The target was the bacterial RNA-binding protein KhpA, with the sequence: MHIMVDYKEALANIARAIVDKPEEVRVTEKENTSAAITLELSVAPDDMGKVIGKHGRIAQAIRQIMRTASAGGKRIIVDIR

The starting binder was a nanobody (VHH), with the sequence: QVQLQESGGGLVQPGGSLRLSCAASGFTFSYTEMSWVRQAPGEGREWVSSIVWSDGDTYYADSVKGRFTIARDNVKNTLYLLMDSLKSDDTAVYYCARESVLTQRPDSWGQGTQVTVSS

Folding the sequences together gives this model.
């Protein structure tokens, strides 16, 4: 088993560091297929802007971090709610 | 507004090659994750490949790994799919898709280009 990263916890911790209400951050594994793992990130409504960022820059950065964490593994999809 | 126009499809023999292109406009292409999705007759849409906006990070469905290459040209705002070693199972309409920043799933599609692989 080459996967040493808990993707759900990694994504949750990144989001908690960004938002005003870290206790409302939830990450759920929505799908796990041969092609990809889909993680659903839920934050407080008032925190949506913080995880998306101007022009989507924060969301893109989060997804890049998740890609680096999954190097050699499946594609990680981050669905932000 | 957002426009995606696929081209380059056609009829090809098994083992053949095709290069698909997608001209994009109406959004900041260089900051946008793009993908190819295909739909065979009577089936749902199947994700084929994605490319992230920085460093050329690419992902492929297992069914196309090693045969297909996704590429982008951020100067020309064009997405490509190079298809080699084509099989009959690759017959489908191929769509260029823009991925939503929110869901990371397609939110815009082109009209598609037909690829037919037959002996």
């Amino acid at each position: 088993m080459h996967i040493m990263v808990d993707y759900k916890e990694a994504l949750a911790n990144i989001a908690r560091a960004i938002v005003d209400k870290p206790e409302e951050v939830r990450v759920t594994e929505k799908e796990n297929t041969s092609a990809a793992i889909t993680l659903e990130l839920s934050v407080a409504p008032d925190d949506m802007g913080k995880v998306i960022g101007k022009h989507g820059r924060i969301a893109q950065a989060i997804r890049q971090i998740m890609r680096t964490a999954s190097a050699g593994g499946k594609r990680i999809i981050v669905d932000i709610r | 507004q957002v426009q995606l126009q696929e081209s380059g499809g056609g009829l090809v023999q098994p083992g053949g090659s095709l290069r698909l292109s997608c001209a994009a406009s109406g959004f900041t292409f260089s900051y946008t994750e793009m993908s190819w999705v295909r739909q065979a007759p009577g089936e749902g849409r199947e994700w084929v490949s994605s490319i992230v906006w920085s460093d050329g990070d690419t992902y492929y469905a297992d069914s196309v790994k090693g045969r297909f290459t996704i590429a982008r040209d951020n100067v020309k705002n064009t997405l490509y799919l190079l298809m080699d070693s084509l099989k009959s199972d690759d017959t489908a309409v191929y769509y260029c898709a823009r991925e939503s920043v929110l869901t990371q799933r397609p939110d815009s599609w082109g009209q598609g280009t037909q690829v037919t692989v037959s002996s």

The site spanned a helical surface of the target, including I52, Q60, R63 and R67, and a strand running from R75 to I80. The nanobody's CDR3 loop lay against that strand and also reached I52 and R63. CDR1 and CDR2 met Q60, CDR2 extended to R67, and framework residue W47 rested on target R75. Residues are numbered sequentially along each chain, not by an antibody scheme, and all changes were made in the binder. Every complex was a model, and every binding outcome a prediction drawn from it rather than a measurement.

## Step 1: positions 103 and 105

Changing T to R at position 103 and R to Y at position 105, both in CDR3, sent computed binding sharply down from that of the starting design. Binder T103 had rested against target D79, while R105 had no stable partner. The variant could not be placed reliably on the target, so neither change could be singled out. The starting design remained the current lead.

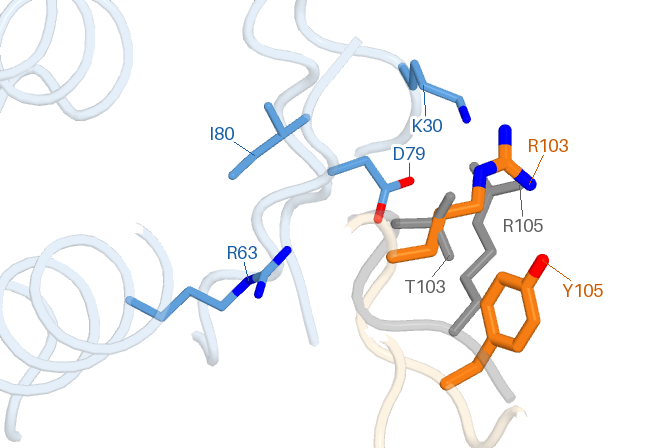
T to R at position 103 and R to Y at position 105, with old side chains gray, new ones orange, and target K30, R63, D79 and I80 blue. Throughout, dashed lines are the polar contacts of just the one model drawn; only those that persist from model to model count as bonds in the text.

## Step 2: position 50

Predicted affinity decreased greatly with S to R at position 50, in CDR2, and the change was dropped. The serine had only grazed target R75, and the variant gave no dependable complex. A long, positive side chain beside a target arginine may have caused both crowding and repulsion.

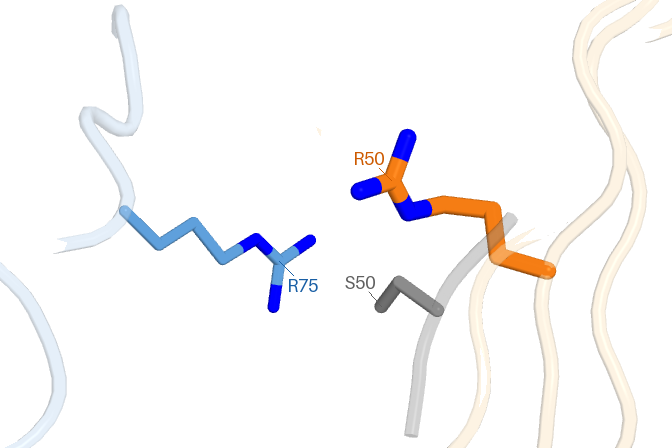
S to R at position 50, shown with target R75.

## Step 3: position 102

In CDR3, L to Y at position 102 was predicted to be helpful, and this variant became the current lead. The leucine had leaned on target I52, while its backbone hydrogen-bonded to R63 and to the backbone of I80. Tyrosine preserved all of this and also reached M48, suggesting that the larger ring covered this hydrophobic helical patch more fully. Elsewhere, binder S54 gained a hydrogen bond to target Q60.

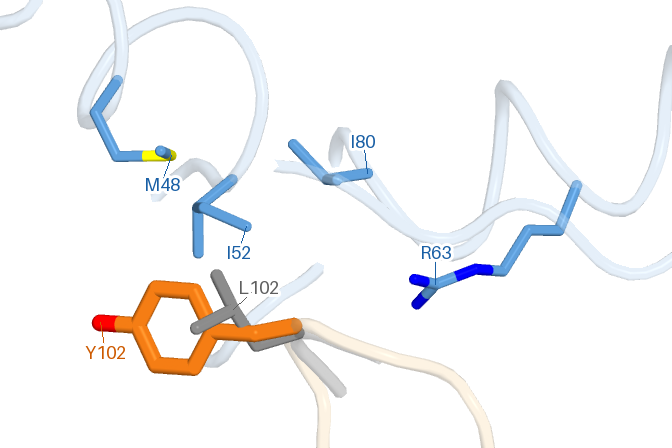
L to Y at position 102, shown with target M48, I52, R63 and I80.

## Step 4: position 103

With T to Y at position 103, computed binding went far down, so threonine was retained. It had fitted against D79 on the target strand, whereas the tyrosine variant had no trustworthy placement. Made alone, this change suggested that the position had little room for a bulky ring, unlike its neighbor at 102.

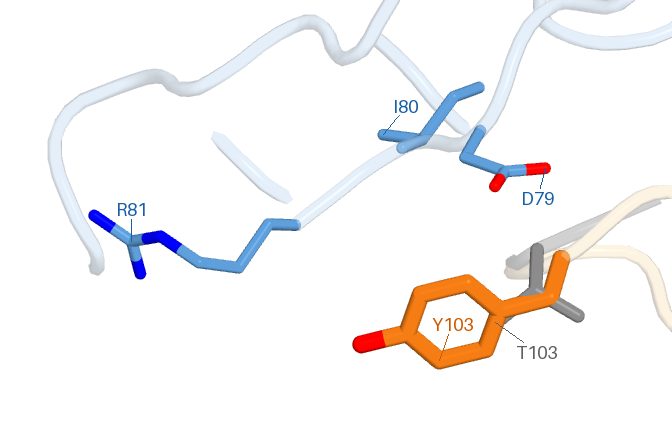
T to Y at position 103, shown with target D79, I80 and R81.

## Step 5: position 31

Changing Y to T at position 31, in CDR1, left predicted affinity about level and was not adopted. In the current lead, the tyrosine lay against H55 in a target loop; threonine made no lasting contact. Binder V52 and S54 also lost their contacts with target Q60. These interactions therefore seemed to contribute little at this stage.

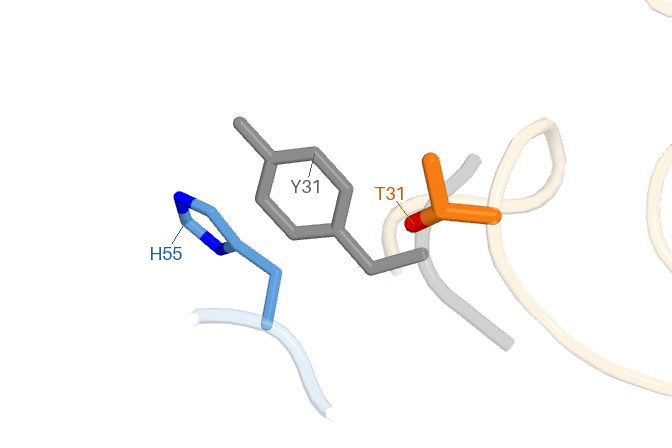
Y to T at position 31, shown with target H55.

## Step 6: positions 31 and 103

Together, Y to W at position 31 and T to S at position 103 were predicted to be harmful, and neither was kept. Tryptophan still lay on target H55 and added a backbone hydrogen bond to Q60, although binder V52 lost its contact with Q60. Serine only brushed target R63, I77, V78 and D79. Removing threonine's methyl group may have loosened the fit against D79, but the pairing left the cause open.

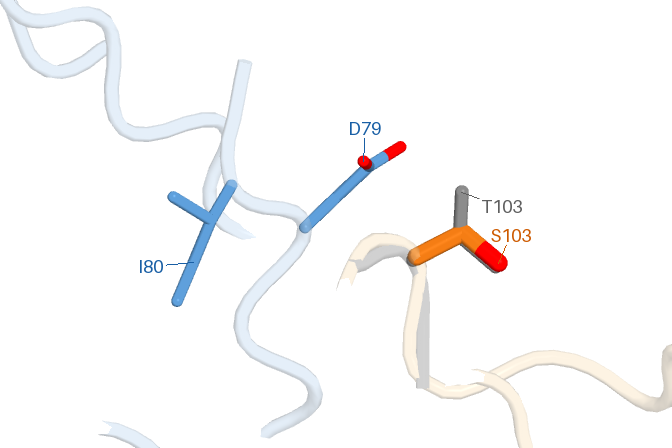
T to S at position 103, shown with target D79 and I80.

## Step 7: positions 29 and 59

F to L at position 29, in CDR1, and Y to E at position 59, in CDR2, increased predicted affinity, and both entered the current lead. Neither residue at 29 engaged the target consistently. Binder Y59 had lain against target R67 and hydrogen-bonded to it; glutamate contacted both R67 and R75 and formed a salt bridge with R75.

Nearby, binder D57 gained a salt bridge to R67, and target Q60 exchanged its hydrogen bond with binder S54 for one with the Y31 backbone. Negative charge facing the target's arginines was a plausible source of the gain, although the change at 59 was not tested alone.

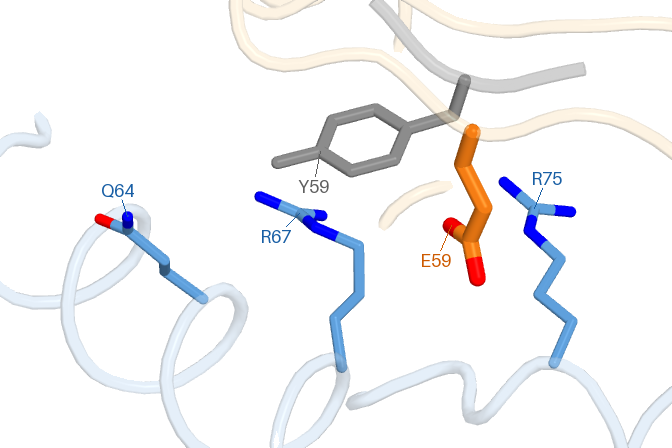
Y to E at position 59, shown with target Q64, R67 and R75.

## Step 8: positions 59 and 102

Computed binding went steeply down after E to Y at position 59 and Y to P at position 102, and the current lead stood. The restored Y59 touched target R67, K74 and R75 and hydrogen-bonded to R67, but could not form glutamate's salt bridge. Proline retained target I52 and the modeled backbone hydrogen bonds, yet no longer reached M48.

A salt bridge that the lead made between binder R105 and target E31 also disappeared. New interactions of binder Y31 with target R57, and of binder E33 with target R75, apparently did not compensate.

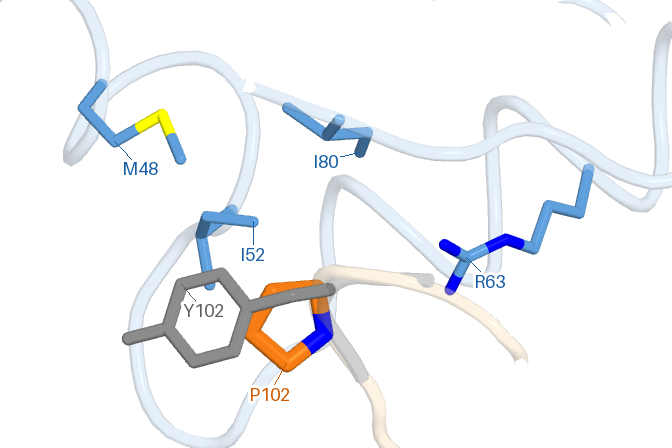
Y to P at position 102, shown with target M48, I52, R63 and I80.

## Step 9: positions 54 and 102

The combination of S to Q at position 54, in CDR2, and Y to V at position 102 was predicted to be harmless, but was not carried forward. Residue 54 traded a glancing contact with target Q60 for one with R57. Valine kept the backbone hydrogen bonds but gave up target M48 and I52, and binder D57 lost its salt bridge to R67. The contacts did not explain why these losses cost so little.

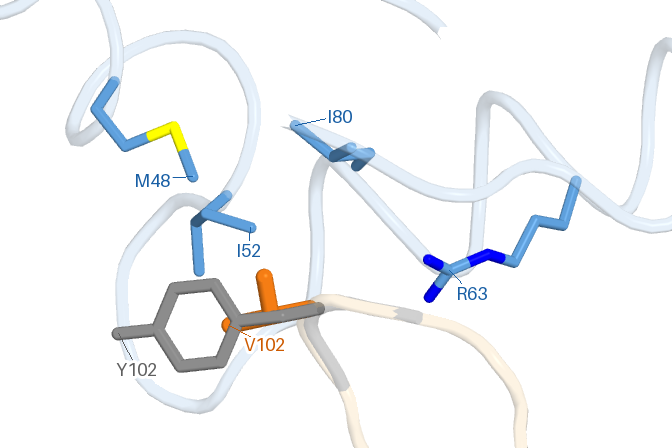
Y to V at position 102, shown with target M48, I52, R63 and I80.

## Step 10: positions 59 and 101

A large decrease in predicted affinity followed E to Y at position 59 with V to A at position 101, in CDR3, and both were discarded. Alanine kept valine's backbone hydrogen bond to target R63. Tyrosine stayed against target R67 and R75 without a salt bridge, although binder E99 gained one to R75. Binder Y31 lost its backbone bond to Q60, and binder R105 its bridge to E31. The resemblance to step 8 pointed to the value of E59, though each reversal came with another change.

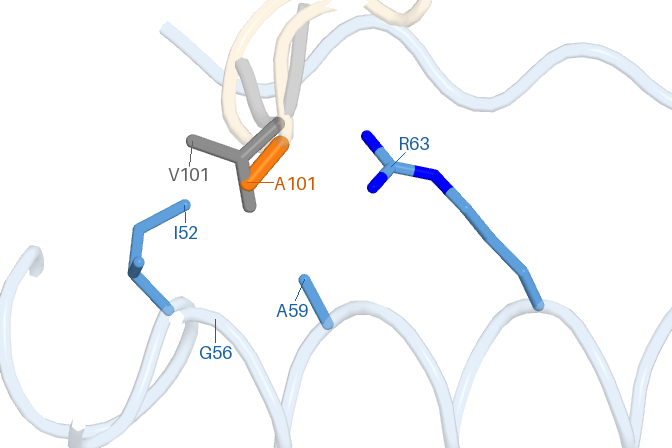
V to A at position 101, shown with target I52, G56, A59 and R63.

## Step 11: positions 104 and 105

In CDR3, Q to N at position 104 and R to H at position 105 were predicted to be very harmful and were not kept. Binder Q104 had lain against target R63 and I77, hydrogen-bonding to R63 and the V78 backbone. R105 had paired with target E31 and hydrogen-bonded to T38, despite the like charge of nearby K30. No reliable complex emerged for the variant. Both replacements were shorter, and histidine is mostly uncharged, so they may have been unable to sustain these interactions.

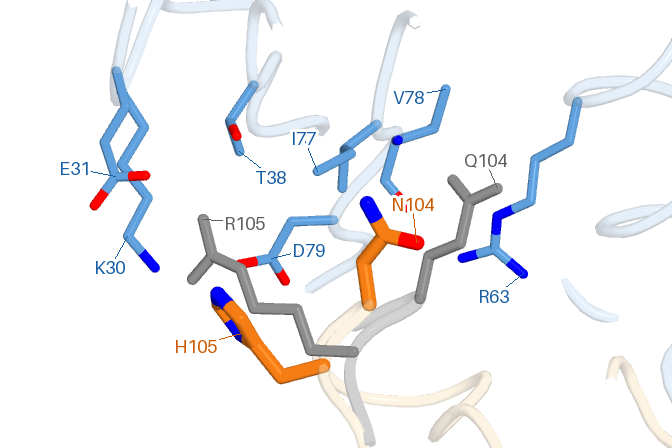
Q to N at position 104 and R to H at position 105, laid onto the earlier design's pose, with target K30, E31, T38, R63, I77 and V78.

## Step 12: positions 31 and 54

Y to S at position 31 and S to Y at position 54 drove computed binding far down, leaving the current lead in place. Serine at 31 lost the contacts with target H55 and Q60, while tyrosine at 54 settled against R57 instead of skimming Q60. Because threonine had been tolerated at 31, bulk at 54 was a reasonable suspect, but serine need not have behaved like threonine.

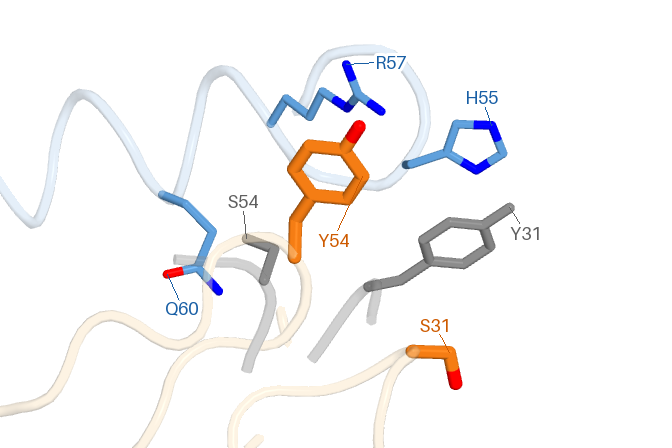
Y to S at position 31 and S to Y at position 54, shown with target H55, R57 and Q60.

## Step 13: positions 32 and 54

Changing T to A at position 32, in CDR1, and S to G at position 54 brought computed binding up, giving a new current lead. Alanine, like threonine, only skimmed target Q60, and glycine lost serine's faint contact with it. Elsewhere, binder E59 gained a salt bridge to target R67. Smaller side chains may have let the loops settle more favorably, but the local contacts offered no direct explanation.

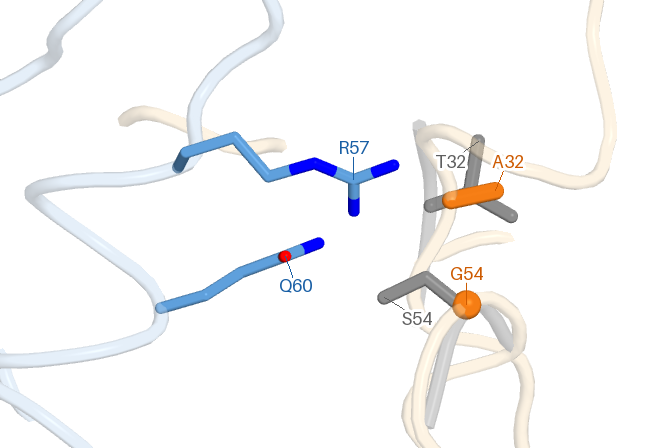
T to A at position 32 and S to G at position 54, shown with target R57 and Q60.

## Step 14: positions 31 and 102

Predicted affinity decreased with Y to W at position 31 and Y to V at position 102, so both tyrosines stayed. In the current lead, Y31 also hydrogen-bonded to target H55; tryptophan lost that bond while remaining against H55 and keeping the backbone bond to Q60. Valine again held its backbone bonds without reaching target M48 or I52, and binder E59 lost its bridge to R67. Since valine had been tolerated in step 9, it could not simply be blamed here.

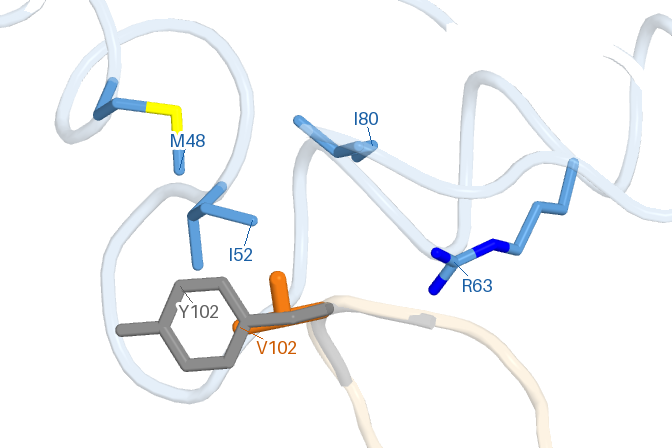
Y to V at position 102, shown with target M48, I52, R63 and I80.

## Step 15: positions 31 and 103

The pairing of Y to Q at position 31 with T to M at position 103 was predicted to be severely harmful and was dropped. The original residues had engaged target H55, Q60 and D79, but the variant's placement was too uncertain to interpret. As with arginine and tyrosine, a larger residue at 103 may have fitted poorly against the strand.

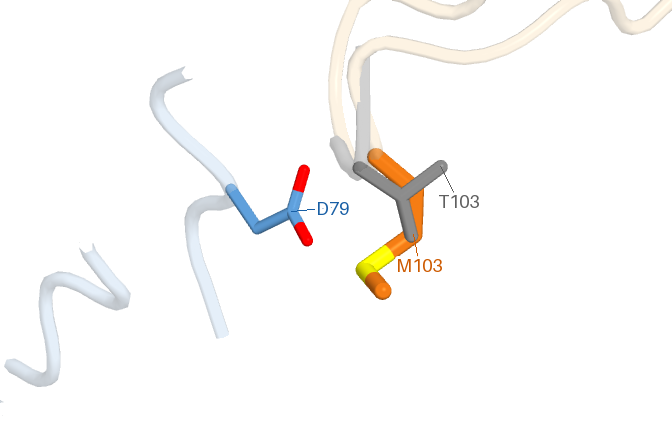
T to M at position 103, shown with target D79.

## Step 16: position 102

Y to F at position 102 left computed binding essentially unchanged, and tyrosine was retained. Phenylalanine reproduced the contacts with target M48 and I52 and the backbone hydrogen bonds to R63 and I80. This implied that the benefit in step 3 came from the ring rather than its hydroxyl group.

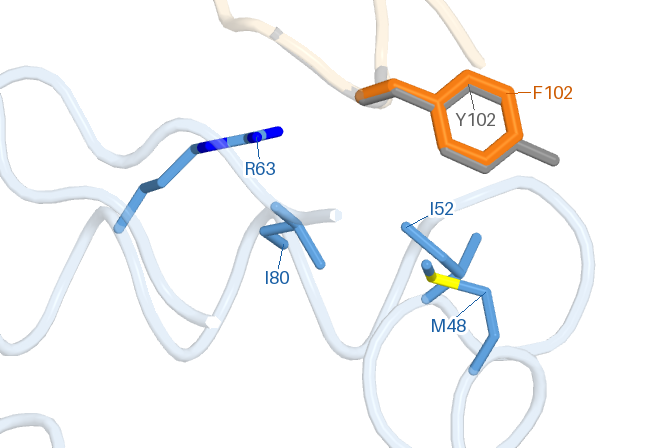
Y to F at position 102, shown with target M48, I52, R63 and I80.

## The final design and the target's preferences

The best design overall came from step 13, with the sequence: QVQLQESGGGLVQPGGSLRLSCAASGFTLSYAEMSWVRQAPGEGREWVSSIVWGDGDTEYADSVKGRFTIARDNVKNTLYLLMDSLKSDDTAVYYCARESVYTQRPDSWGQGTQVTVSS

Its predicted affinity was far above that of the starting design, and its interface was modeled with confidence. It carried F to L at position 29, T to A at position 32, S to G at position 54, Y to E at position 59 and L to Y at position 102.

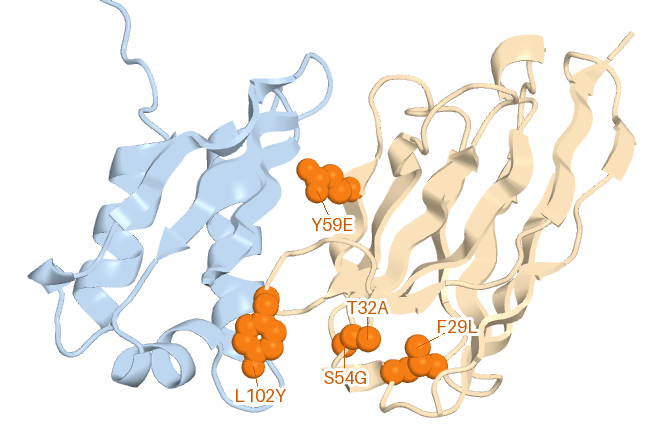
The whole final complex, with the target pale blue, the binder pale orange, and side chains that differ from the start as orange spheres.

The predictions favored a CDR3 fitted closely to the target strand and R63, with backbone hydrogen bonds from positions 101 and 102 and an aromatic ring, Y or F, at 102 over target M48 and I52. They preferred threonine at 103 against D79, followed by the long Q104 and R105, which reached the target's V78 backbone and E31 respectively. In CDR2, they favored acidic residues at 57 and 59 facing target R67 and R75. Small residues at 32 and 54 were favored as a pair, while Y31 suited target H55 but was replaceable by threonine in an earlier lead.

The clearest things to avoid were arginine at 50 and tyrosine at 103. On the less direct evidence of paired changes, the predictions also disfavored other large residues at 103, loss of the negative charge at 59, shortening of 104 and 105, and a bulky ring at 54.